# Reshaping an antibody interface on a desulfoferrodoxin homolog

A lysine on a loop of the target, a desulfoferrodoxin homolog, stood out at this site: three acidic side chains of the starting antibody Fv converged on it. Every structure and every effect on binding described here was calculated, and none was measured.

Target sequence: MTEVMQVYKCMVCGNIVEVVHAGRGQLVCCGQPMKLMEVKTTDEGKEKHVPVIEREGNKVYVKVGSVAHPMEEQHYIEWIEVIDDGCVHRKQLKPGDEPKAEFTVMSDRVSARAYCNIHGLWQSG

Starting Fv: VH: EVQLVESGGGLVQPGGSLRLSCAASGFTFEKSVIHWVRQAPGKGLEWVAYIVPSRNLISYADSVKGRFTISADTSKNTAYLQMNSLRAEDTAVYYCARGTSLNQLSFAYWGQGTLVTVSS VL: DIQMTQSPSSLSASVGDRVTITCRASQSIDNDLAWYQQKPGKAPKLLIYSASTLQSGVPSRFSGSRSGTDFTLTISSLQPEDFATYYCQQYENTPLTFGQGTKVEIK

Co-folded model of the target and the binder:
């Protein structure tokens, strides 16, 4: 059984999916169940991974994390997303980019997630 | 009954080529991940490559990239390892292996192995 | 690449002894670790997968555990057929990598 916003990864081929509609079935890729990428918030490495949100009016600035994460070919933040009352804003990143994103939002309160290719999925408190 | 039977090993000179075969039976071949794992005489285990036959998805260890080619023929339920530009350090027993539908990246099933010796 | 550091490289033990073998991963591998037994001239045999799940047909004297990046294979009461070489293997990321092996010898 899946839940909306869950992130799953195929440990064989590397496909990553985000659930937009929850179903009762199991996600399978390459002959085995996909692995649920559990959200981290307080784990070791949080200072470089937990997204930090700064807000100026309807503008939201997200950096990953309070200490800038590496953006190297073998180790980088793949995307930053902001959840804004039913809207999901996502910026895809590449090695060499800064681990930052800016979004225009509608709601007063937002949360952010970032995905590290090595250390998985991280969310703001 | 799951069976994996390797063949094609032998003695070859450095720079030479060999093709190994892994004949499979007792499972749905095209949905499985098929691995080659080798073991040099008196040494530990080293993963070499895998293939997902239904997707032709392939991964290699760095030590063999560019020299070895893994492939599969689903009509024959057989995986192959084409080994080119062979070196002395490629001398090993080569095993064909697979996992289960719950875990394709650990090795629940192994063949008997086939010996490849690279020597002048 | 994920390095698996296995210890000890060898040990001597008597029938009935409790034997503990450890593997340390160079980074987090979750529970994606397997243990194998290999006897001379034979293919490896899977004992444990997912760090602690016993493979079908494997005696209950074998068990596995995890603490962070440290993994342990325990044989609670060593039997004559348990003298072999043991390997750990991570399957969190490619390349799939093995520990160097632990040879368990009769004392």
């Amino acid at each position: 059984m899946t839940e909306v916003m869950q992130v799953y990864k195929c440990m064989v081929c590397g496909n990553i999916v985000e659930v937009v509609h929850a179903g009762r079935g199991q996600l399978v890729c390459c002959g085995q169940p996909m692995k649920l990428m559990e959200v981290k918030t307080t784990d070791e490495g949080k200072e470089k991974h937990v997204p930090v949100i700064e807000r100026e009016g309807n503008k939201v600035y997200v950096k990953v994390g309070s200490v800038a994460h590496p953006m190297e070919e073998q180790h980088y933040i793949e995307w930053i997303e902001v959840i804004d009352d039913g809207c999901v804003h996502r910026k895809q990143l590449k090695p060499g980019d800064e681990p930052k994103a800016e979004f225009t939002v509608m709601s007063d309160r937002v949360s952010a997630r970032a995905y590290c290719n090595i250390h998985g999925l991280w969310q703001s408190g | 009954e799951v069976q994996l039977v390797e063949s094609g090993g032998g003695l070859v000179q450095p720079g030479g080529s060999l093709r190994l075969s892994c004949a499979a039976s007792g499972f749905t071949f095209e949905k499985s991940v098929i691995h080659w794992v080798r073991q040099a005489p008196g040494k530990g285990l080293e993963w070499v490559a895998y293939i997902v036959p239904s997707r032709n998805l392939i991964s290699y260890a760095d030590s063999v990239k560019g020299r070895f080619t893994i492939s599969a023929d689903t009509s024959k339920n057989t995986a192959y390892l084409q080994m080119n530009s062979l070196r002395a350090e490629d001398t090993a027993v080569y095993y064909c292996a697979r996992g289960t539908s719950l875990n394709q990246l650990s090795f629940a099933y192994w063949g008997q192995g086939t010996l490849v010796t690279v020597s002048s | 690449d994920i390095q698996m550091t296995q210890s000890p490289s060898s040990l001597s033990a008597s029938v009935g002894d409790r034997v503990t073998i450890t593997c340390r991963a160079s980074q987090s591998i979750d529970n994606d670790l397997a243990w194998y037994q290999q006897k001379p001239g034979k293919a490896p045999k899977l004992l444990i997968y997912s760090a602690s799940t016993l493979q079908s047909g494997v005696p209950s004297r074998f068990s596995g555990s995890r603490s962070g990046t440290d993994f342990t294979l325990t044989i609670s009461s060593l039997q004559p057929e348990d003298f072999a070489t043991y390997y750990c293997q991570q399957y969190e990321n490619t390349p799939l990598t093995f520990g160097q092996g632990t040879k368990v010898e009769i004392k």

Antibody residues carry H: or L: for the heavy or light chain and are numbered sequentially along each chain. Target residues have no prefix.

The lysine, K35, formed salt bridges with L:D30, L:D32 and L:E92. Nearby, H:V33, H:Y50, H:L57 and H:L105 gathered around V12, with H:Y50 also hydrogen bonding to its backbone. H:Q104 made hydrogen bonds to G31 and Q32. Each candidate was built from the best design so far, the incumbent, and compared with it.

## The heavy-chain loops

H:S101H was predicted to bind worse. The serine, in CDR-H3, had only grazed G31, Q32 and P33, and with histidine the complex could not be modelled with confidence. Such faint contacts offered little explanation, and the serine stayed.

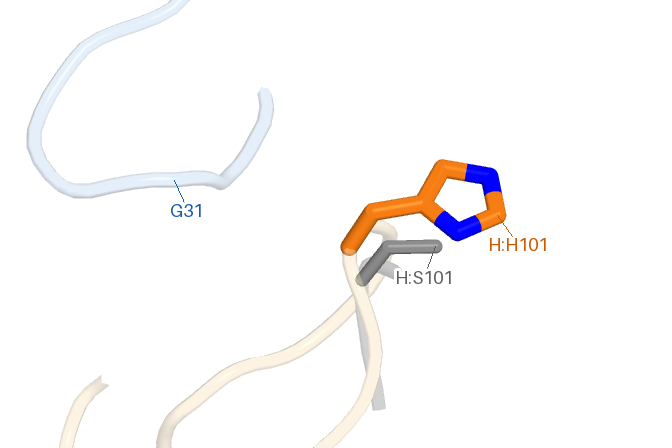
The H:S101H swap beside G31, with the old side chain in gray, the new one in orange and the target in blue. These views use one predicted model apiece and draw its polar contacts as dashes; only those that persist from model to model count as bonds in the text.

With H:S101A, predicted affinity fell. Alanine is serine without its hydroxyl, yet it too left the antibody's placement uncertain. Added bulk could not account for this result, and the swap was dropped.

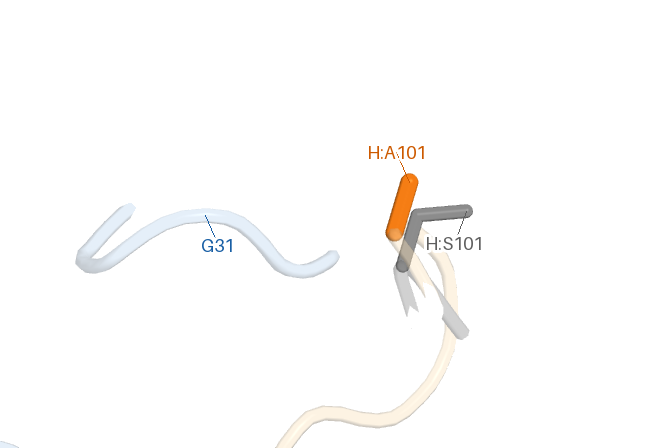
H:S101A shown with target residue G31.

H:L105R was expected to be a much weaker binder. This CDR-H3 leucine had rested against V12, whereas the arginine version yielded no reliable arrangement. A charged group is costly to remove from water, and a valine offers it no compensating partner, which probably explains the penalty. Leucine was retained.

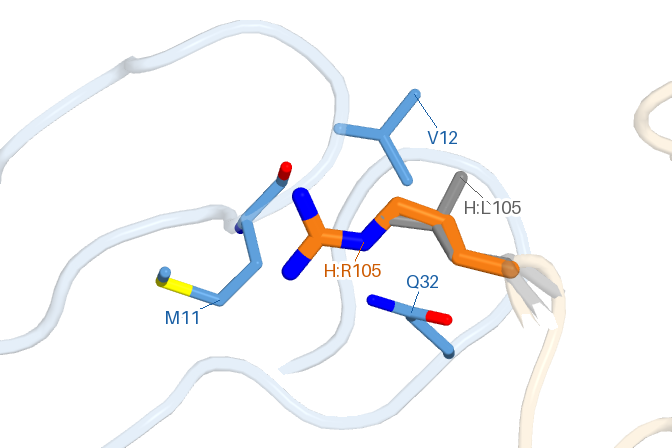
H:L105R laid onto the incumbent's pose, near M11, V12 and Q32.

H:R55N left predicted affinity about where it was. In CDR-H2, the arginine had leaned on C30, which the shorter asparagine scarcely reached. That contact apparently contributed little, and the starting design remained the incumbent.

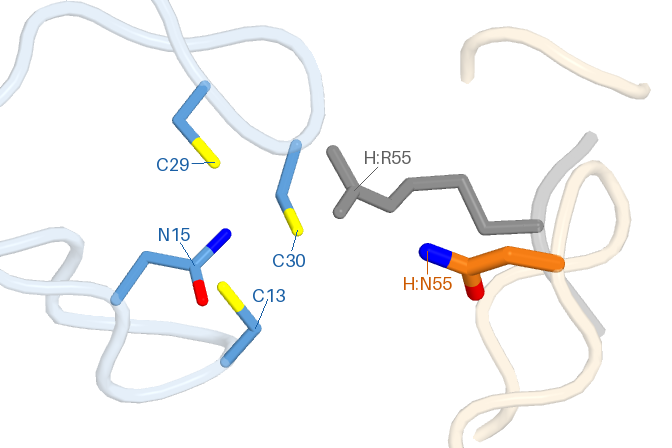
H:R55N with C13, N15, C29 and C30 of the target.

## CDR-L3

L:E92S was predicted to destabilize the complex. The glutamate had supplied a salt bridge to K35, and with serine no dependable binding mode emerged. Serine presumably surrendered the charge pairing while being too small to offer anything in exchange. It was set aside.

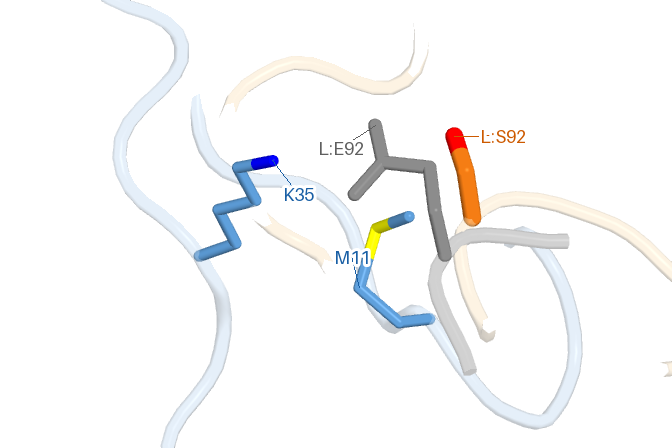
L:E92S alongside M11 and K35.

L:T94F was expected to help. The threonine had made no consistent contact with the target, but the phenylalanine ring reached V12. Covering more of this nonpolar side chain plausibly outweighed two contacts lost elsewhere, those of H:R55 with C30 and H:L57 with V12. This candidate became the incumbent.

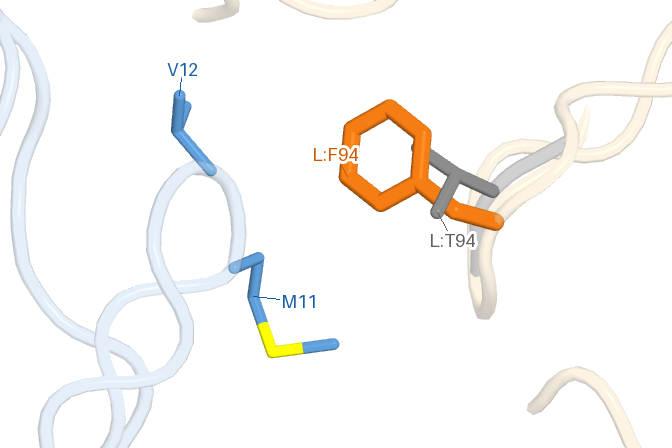
L:T94F next to M11 and V12.

## CDR-L1 and CDR-H3

Predicted affinity dropped sharply with L:D30Q. The CDR-L1 aspartate had paired with K35, and the glutamine variant could not be placed on the target with any certainty. Glutamine can hydrogen bond but is longer and uncharged, so the result suggested a need for a short acid here. The aspartate stayed.

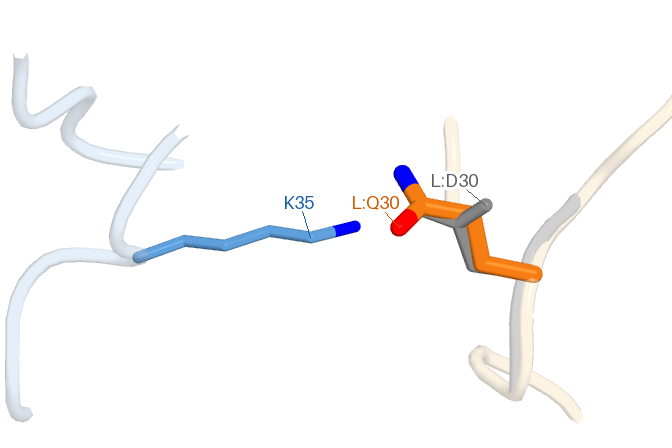
L:D30Q superimposed on the incumbent's pose, with K35.

H:S101G was expected to make no real difference. Glycine skimmed G31, Q32 and P33 just as serine had, and was not adopted. The contacts did not reveal why removing the side chain was tolerated when alanine and histidine, tried on the starting design, were not.

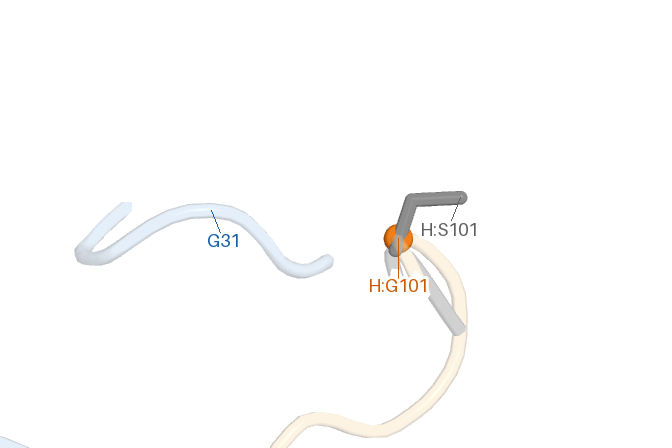
H:S101G in the vicinity of G31.

## The surface around K35

Together, H:L102E and L:E92W were predicted to stabilize the complex. At H:102, in CDR-H3, glutamate brushed Q32 and P33 as lightly as leucine had. At L:92, tryptophan gave up the salt bridge but lay against M11, K35 and M37 and hydrogen bonded to the backbone of I118.

Tryptophan suits such surroundings: its broad ring can cover methionines and the hydrocarbon stem of a lysine, and its ring NH can donate a hydrogen bond. That made it the likelier source of the gain, although neither swap was tested alone. Both were carried forward.

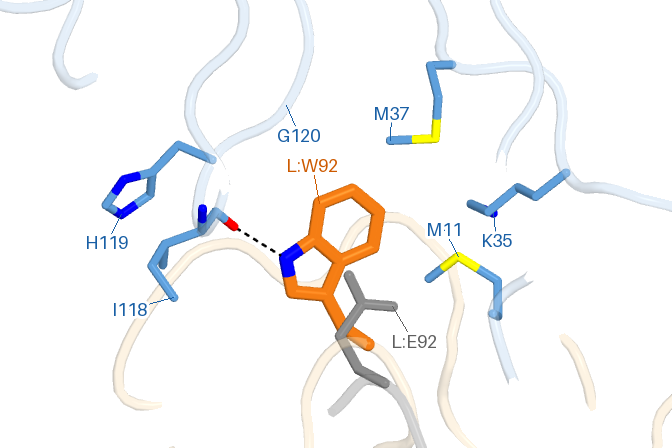
L:E92W amid M11, K35, M37, I118, H119 and G120.

L:D32N was predicted to bind far worse. This CDR-L1 aspartate had formed a salt bridge with K35, and the asparagine version found no trustworthy pose. Because the two side chains are nearly the same shape, the missing charge was the most likely cause. The incumbent stood.

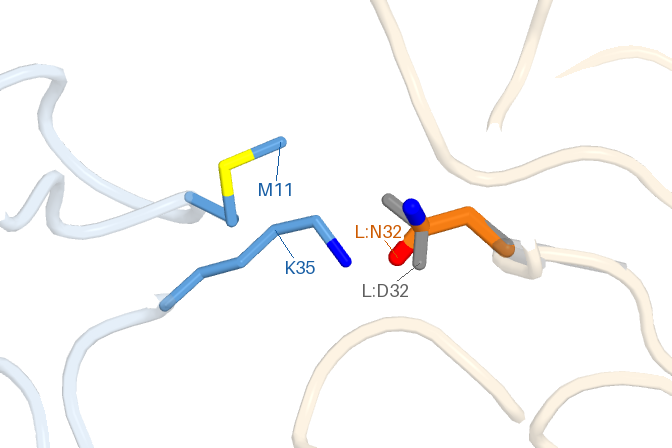
L:D32N overlaid on the incumbent's pose, beside M11 and K35.

Predicted affinity rose with L:Q27I. In CDR-L1, glutamine and isoleucine alike made only glancing contact with I118 and H119, while L:W92 lost its contact with M11. The contacts therefore did not explain the gain, but the candidate took over as incumbent.

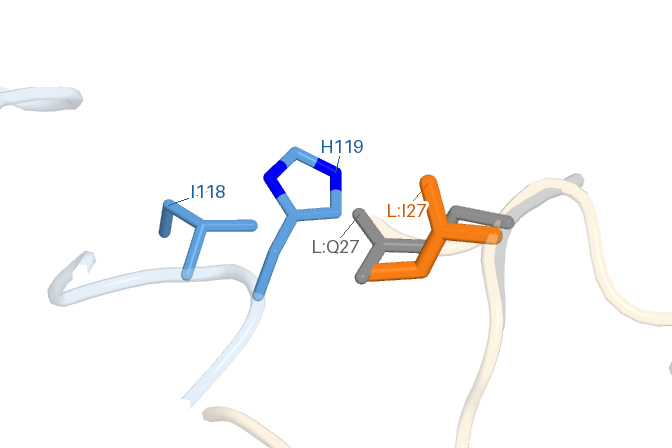
L:Q27I near I118 and H119.

## The rim near P33 and the V12 patch

The pair H:E102V and L:F94L was expected to hurt. Valine stayed at the fringe of Q32 and P33, like glutamate before it, while leucine hardly reached V12, where phenylalanine had made firm contact. Poorer coverage of V12 was a reasonable suspect, but the two effects could not be separated. Neither swap was kept.

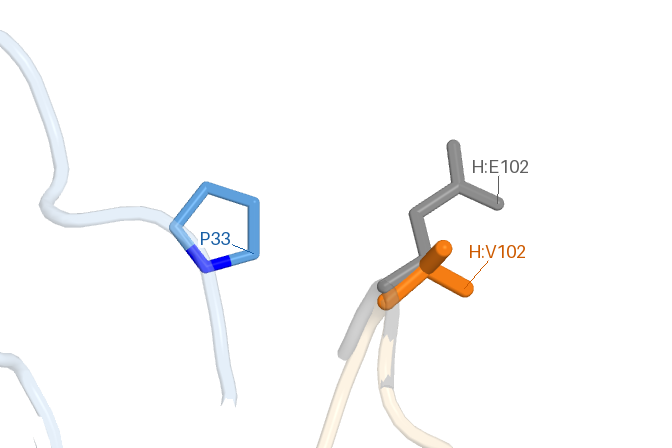
H:E102V shown with P33.

Combining H:S54N with H:S101G produced little change in predicted binding. Neither serine nor asparagine at H:54, in CDR-H2, engaged the target consistently, and glycine at H:101 again kept the serine's faint contacts with G31, Q32 and P33. The incumbent was unchanged.

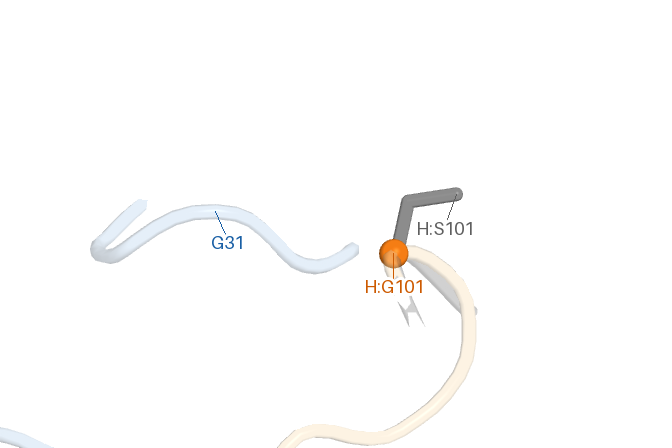
H:S101G, from the paired swap, with G31.

H:E102N was expected to bind about as well as the incumbent. Asparagine, like glutamate, just skirted Q32 and P33, suggesting that a negative charge mattered little at this position. The glutamate remained.

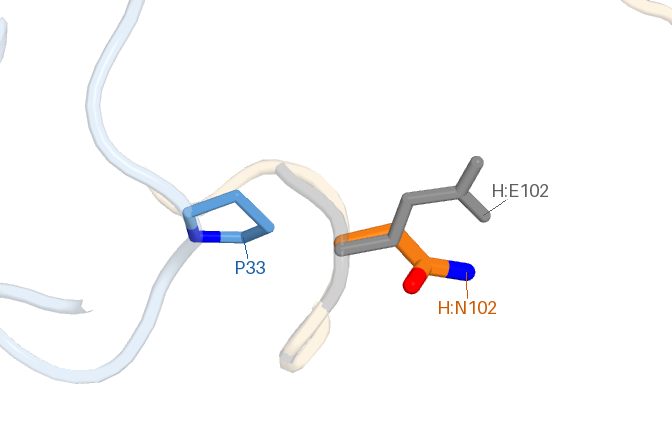
H:E102N beside target residue P33.

## The resulting complex

The best design carried H:L102E, L:Q27I, L:E92W and L:T94F. It was predicted to be a far stronger binder than the starting Fv, with moderate confidence in its modelled interface.

Final Fv: VH: EVQLVESGGGLVQPGGSLRLSCAASGFTFEKSVIHWVRQAPGKGLEWVAYIVPSRNLISYADSVKGRFTISADTSKNTAYLQMNSLRAEDTAVYYCARGTSENQLSFAYWGQGTLVTVSS VL: DIQMTQSPSSLSASVGDRVTITCRASISIDNDLAWYQQKPGKAPKLLIYSASTLQSGVPSRFSGSRSGTDFTLTISSLQPEDFATYYCQQYWNFPLTFGQGTKVEIK

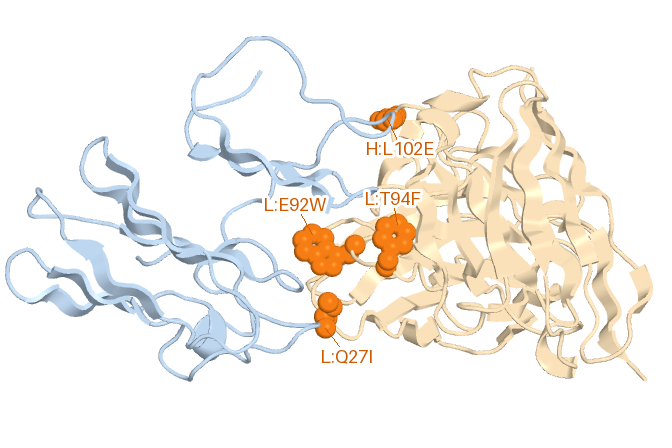
The whole final complex, with the target in pale blue, the antibody in pale orange and the side chains that differ from the start as orange spheres.

## What this target wants

The predictions favored acids at L:30 and L:32, both paired with K35. At L:92 they favored tryptophan, introduced together with H:L102E, which covered K35 and M37 and hydrogen bonded to the backbone of I118. Isoleucine was preferred to glutamine at L:27, for reasons the contacts left open.

Around V12 they favored nonpolar side chains, with leucine at H:105 and phenylalanine at L:94. H:V33 and H:Y50 at V12, H:L57 at C13 and H:Q104 at G31 and Q32 completed the modelled interface, but were never varied.

The swaps most strongly disfavored were neutral amides in place of either CDR-L1 aspartate and arginine at H:105. The predictions also argued against serine at L:92 and against alanine or histidine at H:101, where serine or glycine served. The peripheral positions H:54, H:55 and H:102 accepted asparagine with little computed effect.